Nanobody substitutions at a DUF2490 protein interface

The target is a DUF2490 domain-containing protein from Bacteroidota. The modelled site spans several strands and their adjoining loops and is rich in lysine.

Target sequence: MLRTSLFLFLGILFYCNGFAQIAPPGLGETNTAGWFAFGIKQKLNKKETLQSTSFAGLGTISNPDNANLFQKPSIYVVTEEITHHFKPNWKYSLAASYRWQNKYKTAAPYELDNPKARQEIRFYGKFTYLKSFEKMAYSFTYRPELRFFYNPDFSLPEETTEFRSRLKAQIAFTVNSLKTHKIIAATEALFATNKTEQWDKLKYKESRLSLYYSIAIPKQKITLNMGYMNNILGKKFSKCVHYIAFDVVLKNPFSKK

Starting nanobody sequence: QWQLVESGGGLVQAGGSLRLSCTASGFTFSLAYMGWYRQTAGNEREWVAWIDPNGGTSYADSVKGRFTISRDNAKNTVYLQMNSLKPEDTAVYYCAAISPLDIFNEPFDYWGQGTPVTVSS

Backbone model:
């Protein structure tokens, strides 16, 4: 009974080819993608109510017609986020991010386009409700974000800005008694409005579904996260992009042991 | 820097009661999730009880109905009231806390030194 239900659940995870977690950036229409990140989480006060999270990341993509997720470099990301846990079940964050994303032609042989890349400066906030139990935790996050786009020479492209409204639900299950191993699943819906000459209407753009395995190694102050994300593009749900994701996070490297 | 200090352990006869206390310092206790664990020689630590910042509780099956976890946020203290003690409850009892900042990706961040409890028959 339970084993049969687990197999059916795993089958459902691959229906649109999976679920979404801590986001790799969306890399556009391709078949598969890789995401690799390194981060530092640092407590900023003795009361442990404020935290800095700094990340750098690299994304790769396949060509649209194959599944080689290491085919070519796609994106480089740097992010700084400050989080304030101000009530037992509530936290908020403010963040800024810089991104350089290569642009590739959509027809074979899929060479770099002209302009060859897009730069982005992004500002976002998060407002999160969270709750934890001994063996599981869940959260709901609202993330408003404002994206500013530039050509490689900092001239303005046709689409200059985007506002996104992002809603994420996340659940974690602890798989061992010391809480060092966790399975984390998430779903996220993204709505956007874009400015070319004027702002268009806010509309659904994409969903992200993820499943991660998280391993904490407290003595070394590191956490390893590995997982799968499915990025479902467009209102017709006609395109899915499959991500394999890895990240390494240092916890409080500048604090006393 | 977090510190967790347990007290209230000792020797007690089967059927008796003990109350363990754990006083915390160096963090915002009212936001923390707190737990009690116990460990016998040669074995891994075993979960006993859990309490969230709002007072919601849960217990391991082996202690339900006998043990009660509670918290006093004004005193930065979590308690474990242990009633109807059995010889199998003999262990070192540890207080543990999870940082409120990153509950999804973190193990228990902080542990006390432990307080031994012996239940004689």

All structures and binding outcomes described here are computed, not measured. Residues are numbered sequentially along each chain, not by an antibody scheme. Substituted residues always belong to the nanobody, and their contact partners to the target.

Trial 1. The substitutions are Tyr33 to Asn, Leu101 to His and Phe108 to Asp. Tyr33 in CDR1 hydrogen-bonds to the target's Ser132 backbone; in CDR3, Leu101 lies against Glu48, Thr49 and Gln51, and Phe108 against Lys179. Predicted binding is reduced, and the start remains the working design. His101 adds contact with target His85 and Asp108 still meets Lys179, but Asn33 scarcely reaches Ser132, a plausible source of the loss.

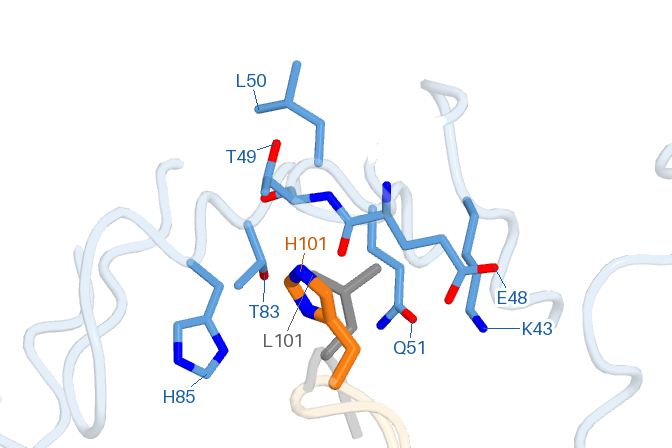
Leu101 to His near target Glu48, Thr49 and His85, with the old side chain gray, the new one orange and target residues blue. Dashes in these pictures mark polar contacts in a single prediction; only those that persist from model to model count as bonds in the text.

Trial 2. Leu31 to Glu and Tyr33 to Ser alter the CDR1 residues touching target Lys87, Pro88 and Ser132. The pair is strongly disfavored by the calculation. No reliable pose emerges, so a need for bulkier, less polar side chains here is only an inference.

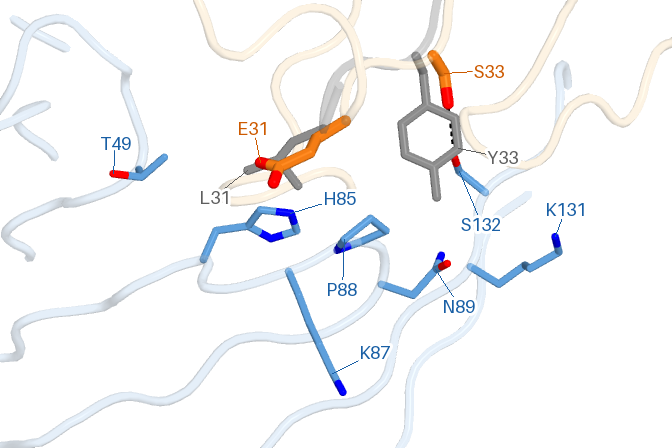
Leu31 to Glu and Tyr33 to Ser, with target Lys87, Pro88 and Ser132.

Trial 3. Leu31 to Phe, beside target Lys87 and Pro88, accompanies Asp52 to Ser and Ser99 to Arg, at positions with only marginal contact. Predicted binding is essentially unchanged, and the set is not kept. Phe31 extends to target Thr49, His85 and Phe86, while Arg99 pairs with Glu48 but approaches the like-charged Lys43. Gains and costs may cancel.

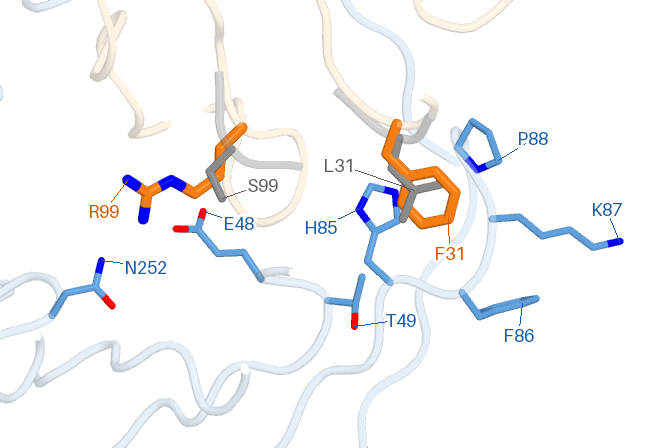
Leu31 to Phe and Ser99 to Arg, with target Glu48, His85 and Pro88.

Trial 4. This trial combines Thr28 to Asp, Leu101 to Phe and Pro107 to Glu. Thr28 hydrogen-bonds to target Lys47, Leu101 touches Glu48, Thr49 and Gln51, and Pro107 touches Lys179, Thr180 and Ala216. The combination is predicted to be harmful. Phe101 covers more surface, but Asp28 loses a hydrogen bond and Glu107 leaves Lys179 and Ala216, which may outweigh that gain.

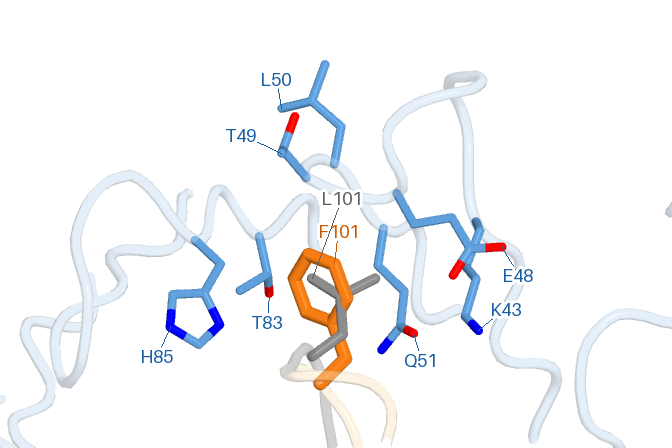
Leu101 to Phe, with target Thr49, Gln51 and His85.

Trial 5. Asn54 to Phe, Ser99 to Thr and Phe104 to Asn come together. Asn54 hydrogen-bonds to target Asn89, Ser99 grazes Glu48, and Phe104 spans two strands, at Ala137–Ser139 and Gln170–Ala172. The calculation disfavors the set. The nanobody cannot be placed with confidence; removing the ring from those strands is one possible cause.

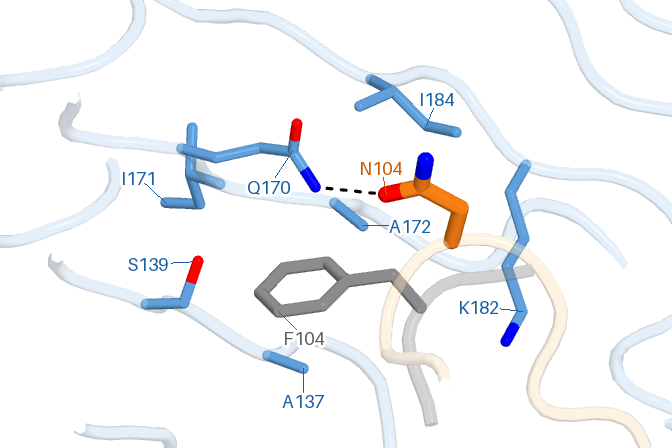
Phe104 to Asn, with target Ala137, Ser139 and Ala172.

Trial 6. Gly26 to Trp is paired with Asn54 to Phe. Gly26 lies at the edge of target Lys46, and Asn54 bonds to Asn89. Predicted binding is reduced. Trp26 finds no stable partner, Phe54 trades the hydrogen bond for contact with Pro88, Asn89 and Lys131, and nanobody Thr28 loses its backbone pairing with Lys47. The added bulk apparently does not repay the lost bonds.

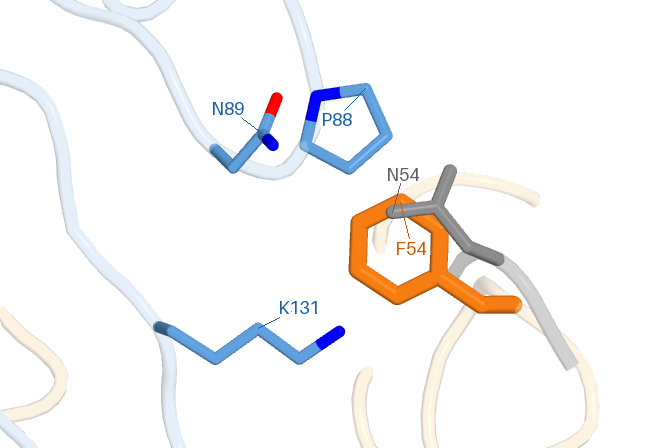
Asn54 to Phe, with target Pro88, Asn89 and Lys131.

Trial 7. The substitutions are Leu31 to Tyr, next to target Lys87 and Pro88, and Phe108 to Leu, next to Lys179. Predicted binding is improved, and this becomes the working design. Tyr31 covers the same patch as Phe31 in trial 3 and also hydrogen-bonds to the Phe86 backbone. Leu108 pairs its backbone with target Leu178. Either new bond could contribute.

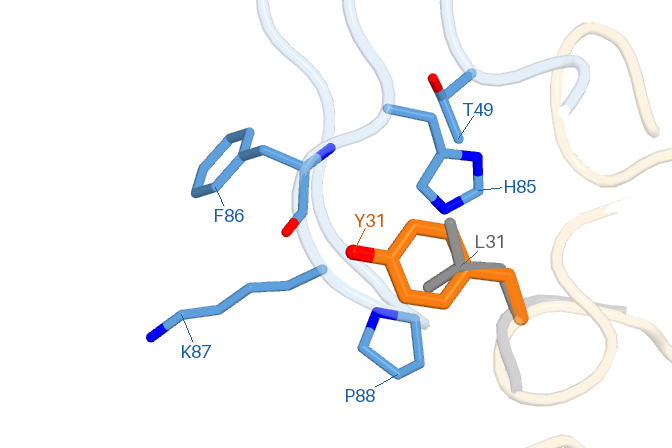
Leu31 to Tyr, with target His85, Phe86 and Pro88.

Trial 8. CDR3 receives Ile98 to Glu, Leu101 to Phe and Pro107 to Gly. Ile98 hardly reaches target Lys179, Leu101 lies along Glu48–Gln51, and Pro107 meets Thr180, Ala216 and Pro218. The set is favored by the calculation and carried forward. Glu98 forms a salt bridge with Lys179 and a hydrogen bond with Ser132, Phe101 reaches His85, and Gly107 makes little contact. The new charge pair is a likely contributor, though it is not tested alone.

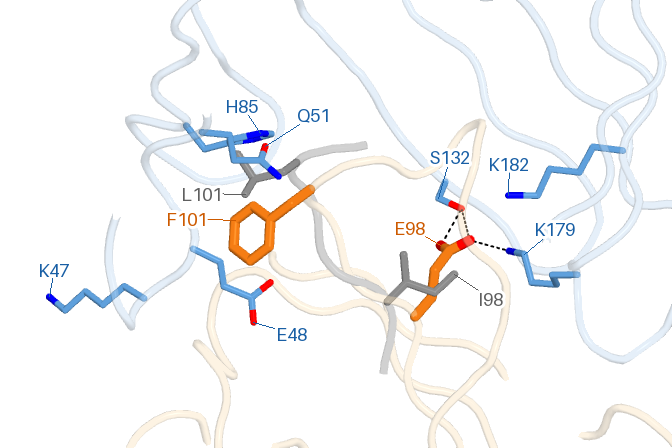
Leu101 to Phe and Ile98 to Glu, with target His85, Ser132 and Lys179.

Trial 9. Thr28 to Val, Asp102 to Pro and Ile103 to Val follow. Thr28 bonds to the target's Lys47 backbone, Asp102 pairs with Lys41, and Ile103 rests on Leu130, Ser132 and Ala137 while its backbone bonds to Lys182. Predicted binding is greatly reduced. Pro102 now touches Leu130 and Val103 touches Lys41, and those polar bonds are gone. Proline's restricted backbone may distort the loop.

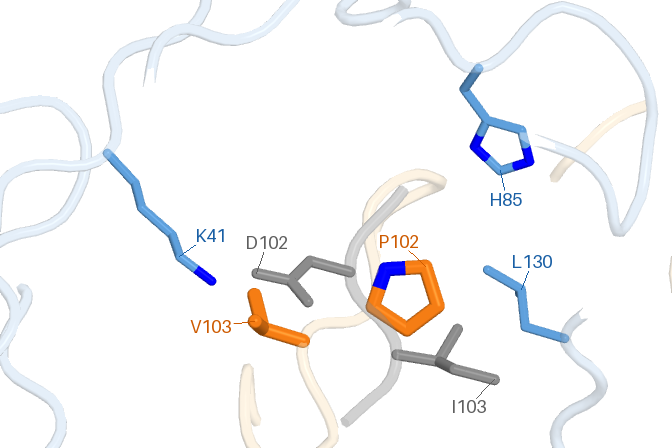
Ile103 to Val and Asp102 to Pro near target Lys41 and Leu130, with the old binder laid onto the new pose.

Trial 10. The substitutions are Tyr33 to Gln, Pro53 to Trp and Glu106 to Gln. Tyr33 contacts target Asn89, Lys131 and Ser132, Pro53 touches Pro88, and Glu106 pairs with Lys251. Together they are predicted to be harmful. Gln33 keeps only Ser132, Gln106 cannot form the salt bridge, and although Trp53 reaches Asn89, nanobody Asn54 loses its bond there. The thinner polar network probably matters.

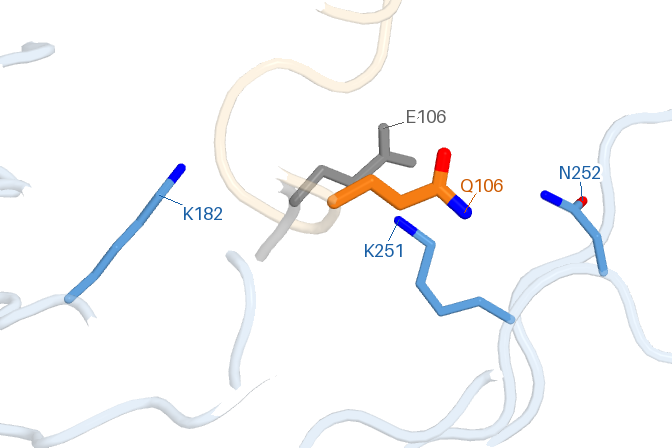
Glu106 to Gln, with target Lys182 and Lys251.

Trial 11. Tyr31 to Leu, Trp50 to Asp and Glu98 to Asn involve all three CDRs. Tyr31 bonds to target Phe86, Trp50 lies against Phe133, Glu134 and Lys179, and Glu98 pairs with Lys179. The calculation strongly disfavors this variant. Without a dependable pose, the cost cannot be assigned to any one position.

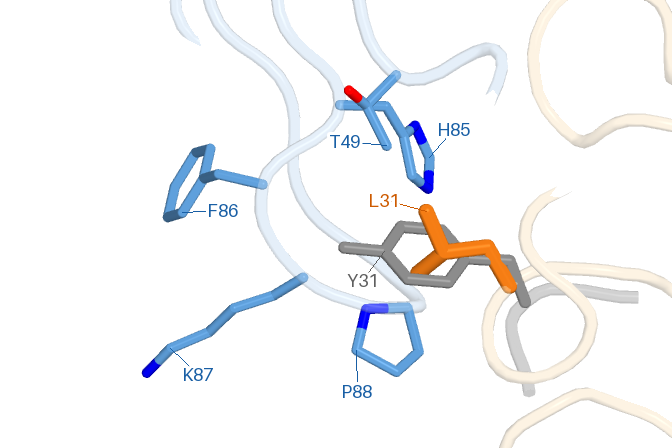
Tyr31 to Leu, with target His85, Phe86 and Pro88.

Trial 12. Pro53 to Thr, Asn54 to Asp and Glu106 to Trp change residues that meet target Pro88, Asn89 and Lys251, respectively. The set is predicted to be helpful and enters the working design. Thr53 takes over hydrogen bonding to Asn89, and Asp54 forms a salt bridge with Lys131. Trp106 lies across Lys221, Ile222, Thr223 and Lys251, which may compensate for its lost charge in a way Gln106 could not.

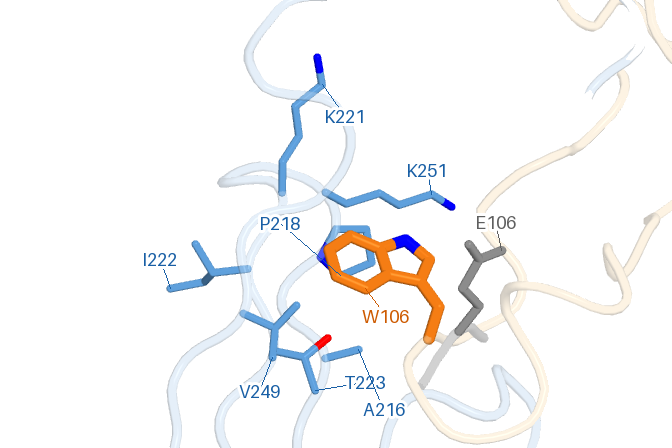
Glu106 to Trp, with target Lys221, Ile222, Thr223 and Lys251.

Trial 13. This variant carries Phe27 to Val, Phe104 to Arg and Leu108 to Asp. Phe27 brushes target Lys46 and Lys47, Phe104 covers the strands around Ala137 and Ala172, and Leu108 bonds to Leu178. Predicted binding is sharply reduced. The pose shifts, with Arg104 pairing with Glu48 and Asp108 touching Pro218; Val27 stays peripheral. Charged groups seem poor replacements for these nonpolar CDR3 residues.

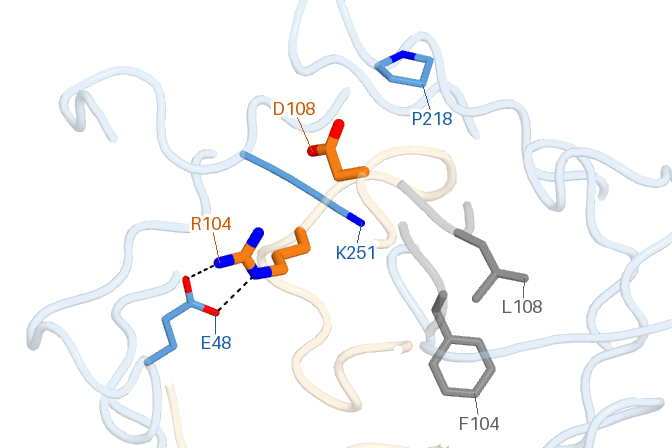
Phe104 to Arg and Leu108 to Asp near target Glu48 and Pro218, with the old binder laid onto the new pose.

Trial 14. Ser30 to Val, Asp102 to Gln and Phe104 to Ser are combined. Ser30 grazes target Pro88, Asp102 now pairs with Lys251, and Phe104 occupies its two-strand patch. The result is heavily disfavored by the calculation. Val30 remains marginal, Gln102 touches Lys251 without a salt bridge, and Ser104 instead meets target Phe19 and Ala20. With trials 5 and 13, this suggests that Phe104 is an anchor.

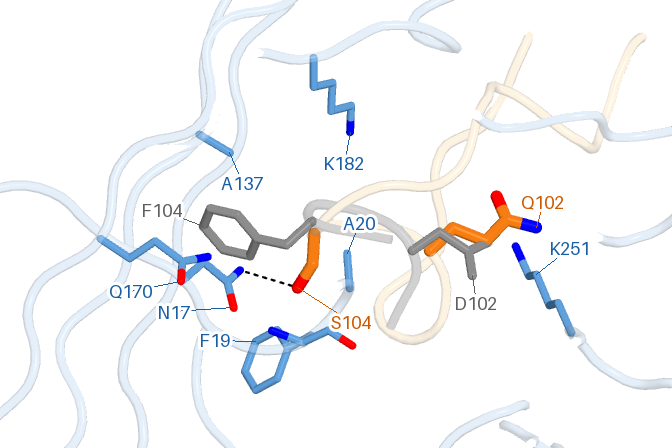
Phe104 to Ser and Asp102 to Gln, with target Phe19, Ala137 and Lys251.

Trial 15. The substitutions are Tyr31 to Phe, Asp52 to Lys and Asp102 to Gly. Tyr31 bonds to the target's Phe86 and Lys87 backbone, Asp52 pairs with Lys131, and Asp102 with Lys251. The set is predicted to be roughly harmless but is not kept. Phe31 retains the ring contacts, Lys52 touches Phe133 but nears the like-charged Lys131, and the Gly102 backbone bonds to Lys182. New framework contacts with target Ser177 and Leu178 may offset the lost bonds.

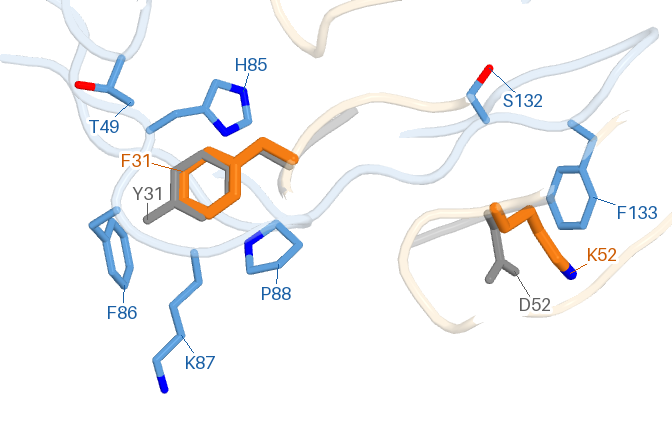
Tyr31 to Phe and Asp52 to Lys, with target Phe86, Lys87 and Phe133.

The best design is that of trial 12, with predicted binding greatly improved over the start and a confidently modelled interface. It carries Leu31 to Tyr, Pro53 to Thr, Asn54 to Asp, Ile98 to Glu, Leu101 to Phe, Glu106 to Trp, Pro107 to Gly and Phe108 to Leu.

Final sequence: QWQLVESGGGLVQAGGSLRLSCTASGFTFSYAYMGWYRQTAGNEREWVAWIDTDGGTSYADSVKGRFTISRDNAKNTVYLQMNSLKPEDTAVYYCAAESPFDIFNWGLDYWGQGTPVTVSS

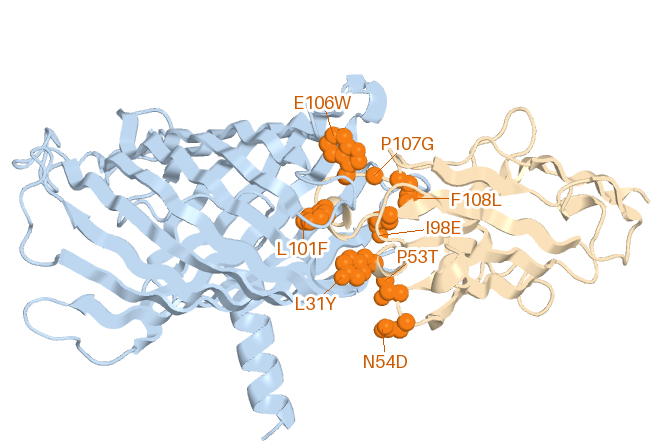
The final complex, with the target pale blue, the nanobody pale orange and side chains that differ from the start as orange spheres.

No substitution is tested alone, so the preferences at each position are inferred. The predictions favor aromatic nanobody residues on the target's strands and loop edges: Phe104 across Ala137–Ser139 and Gln170–Ala172, Tyr31 along His85–Pro88, Tyr33 and Trp50 around Ser132, Phe101 near His85, and Trp106 on Lys221–Thr223. Phe may also serve at position 31. They favor acids facing target lysines, notably Glu98 at Lys179 and Asp54 at Lys131, along with Thr53 bonding to Asn89 and the Leu108 backbone pairing with Leu178. They disfavor designs with polar or charged replacements for Phe104, smaller residues at position 33, Phe at 54, Asp at 108, or Pro102 together with Val103.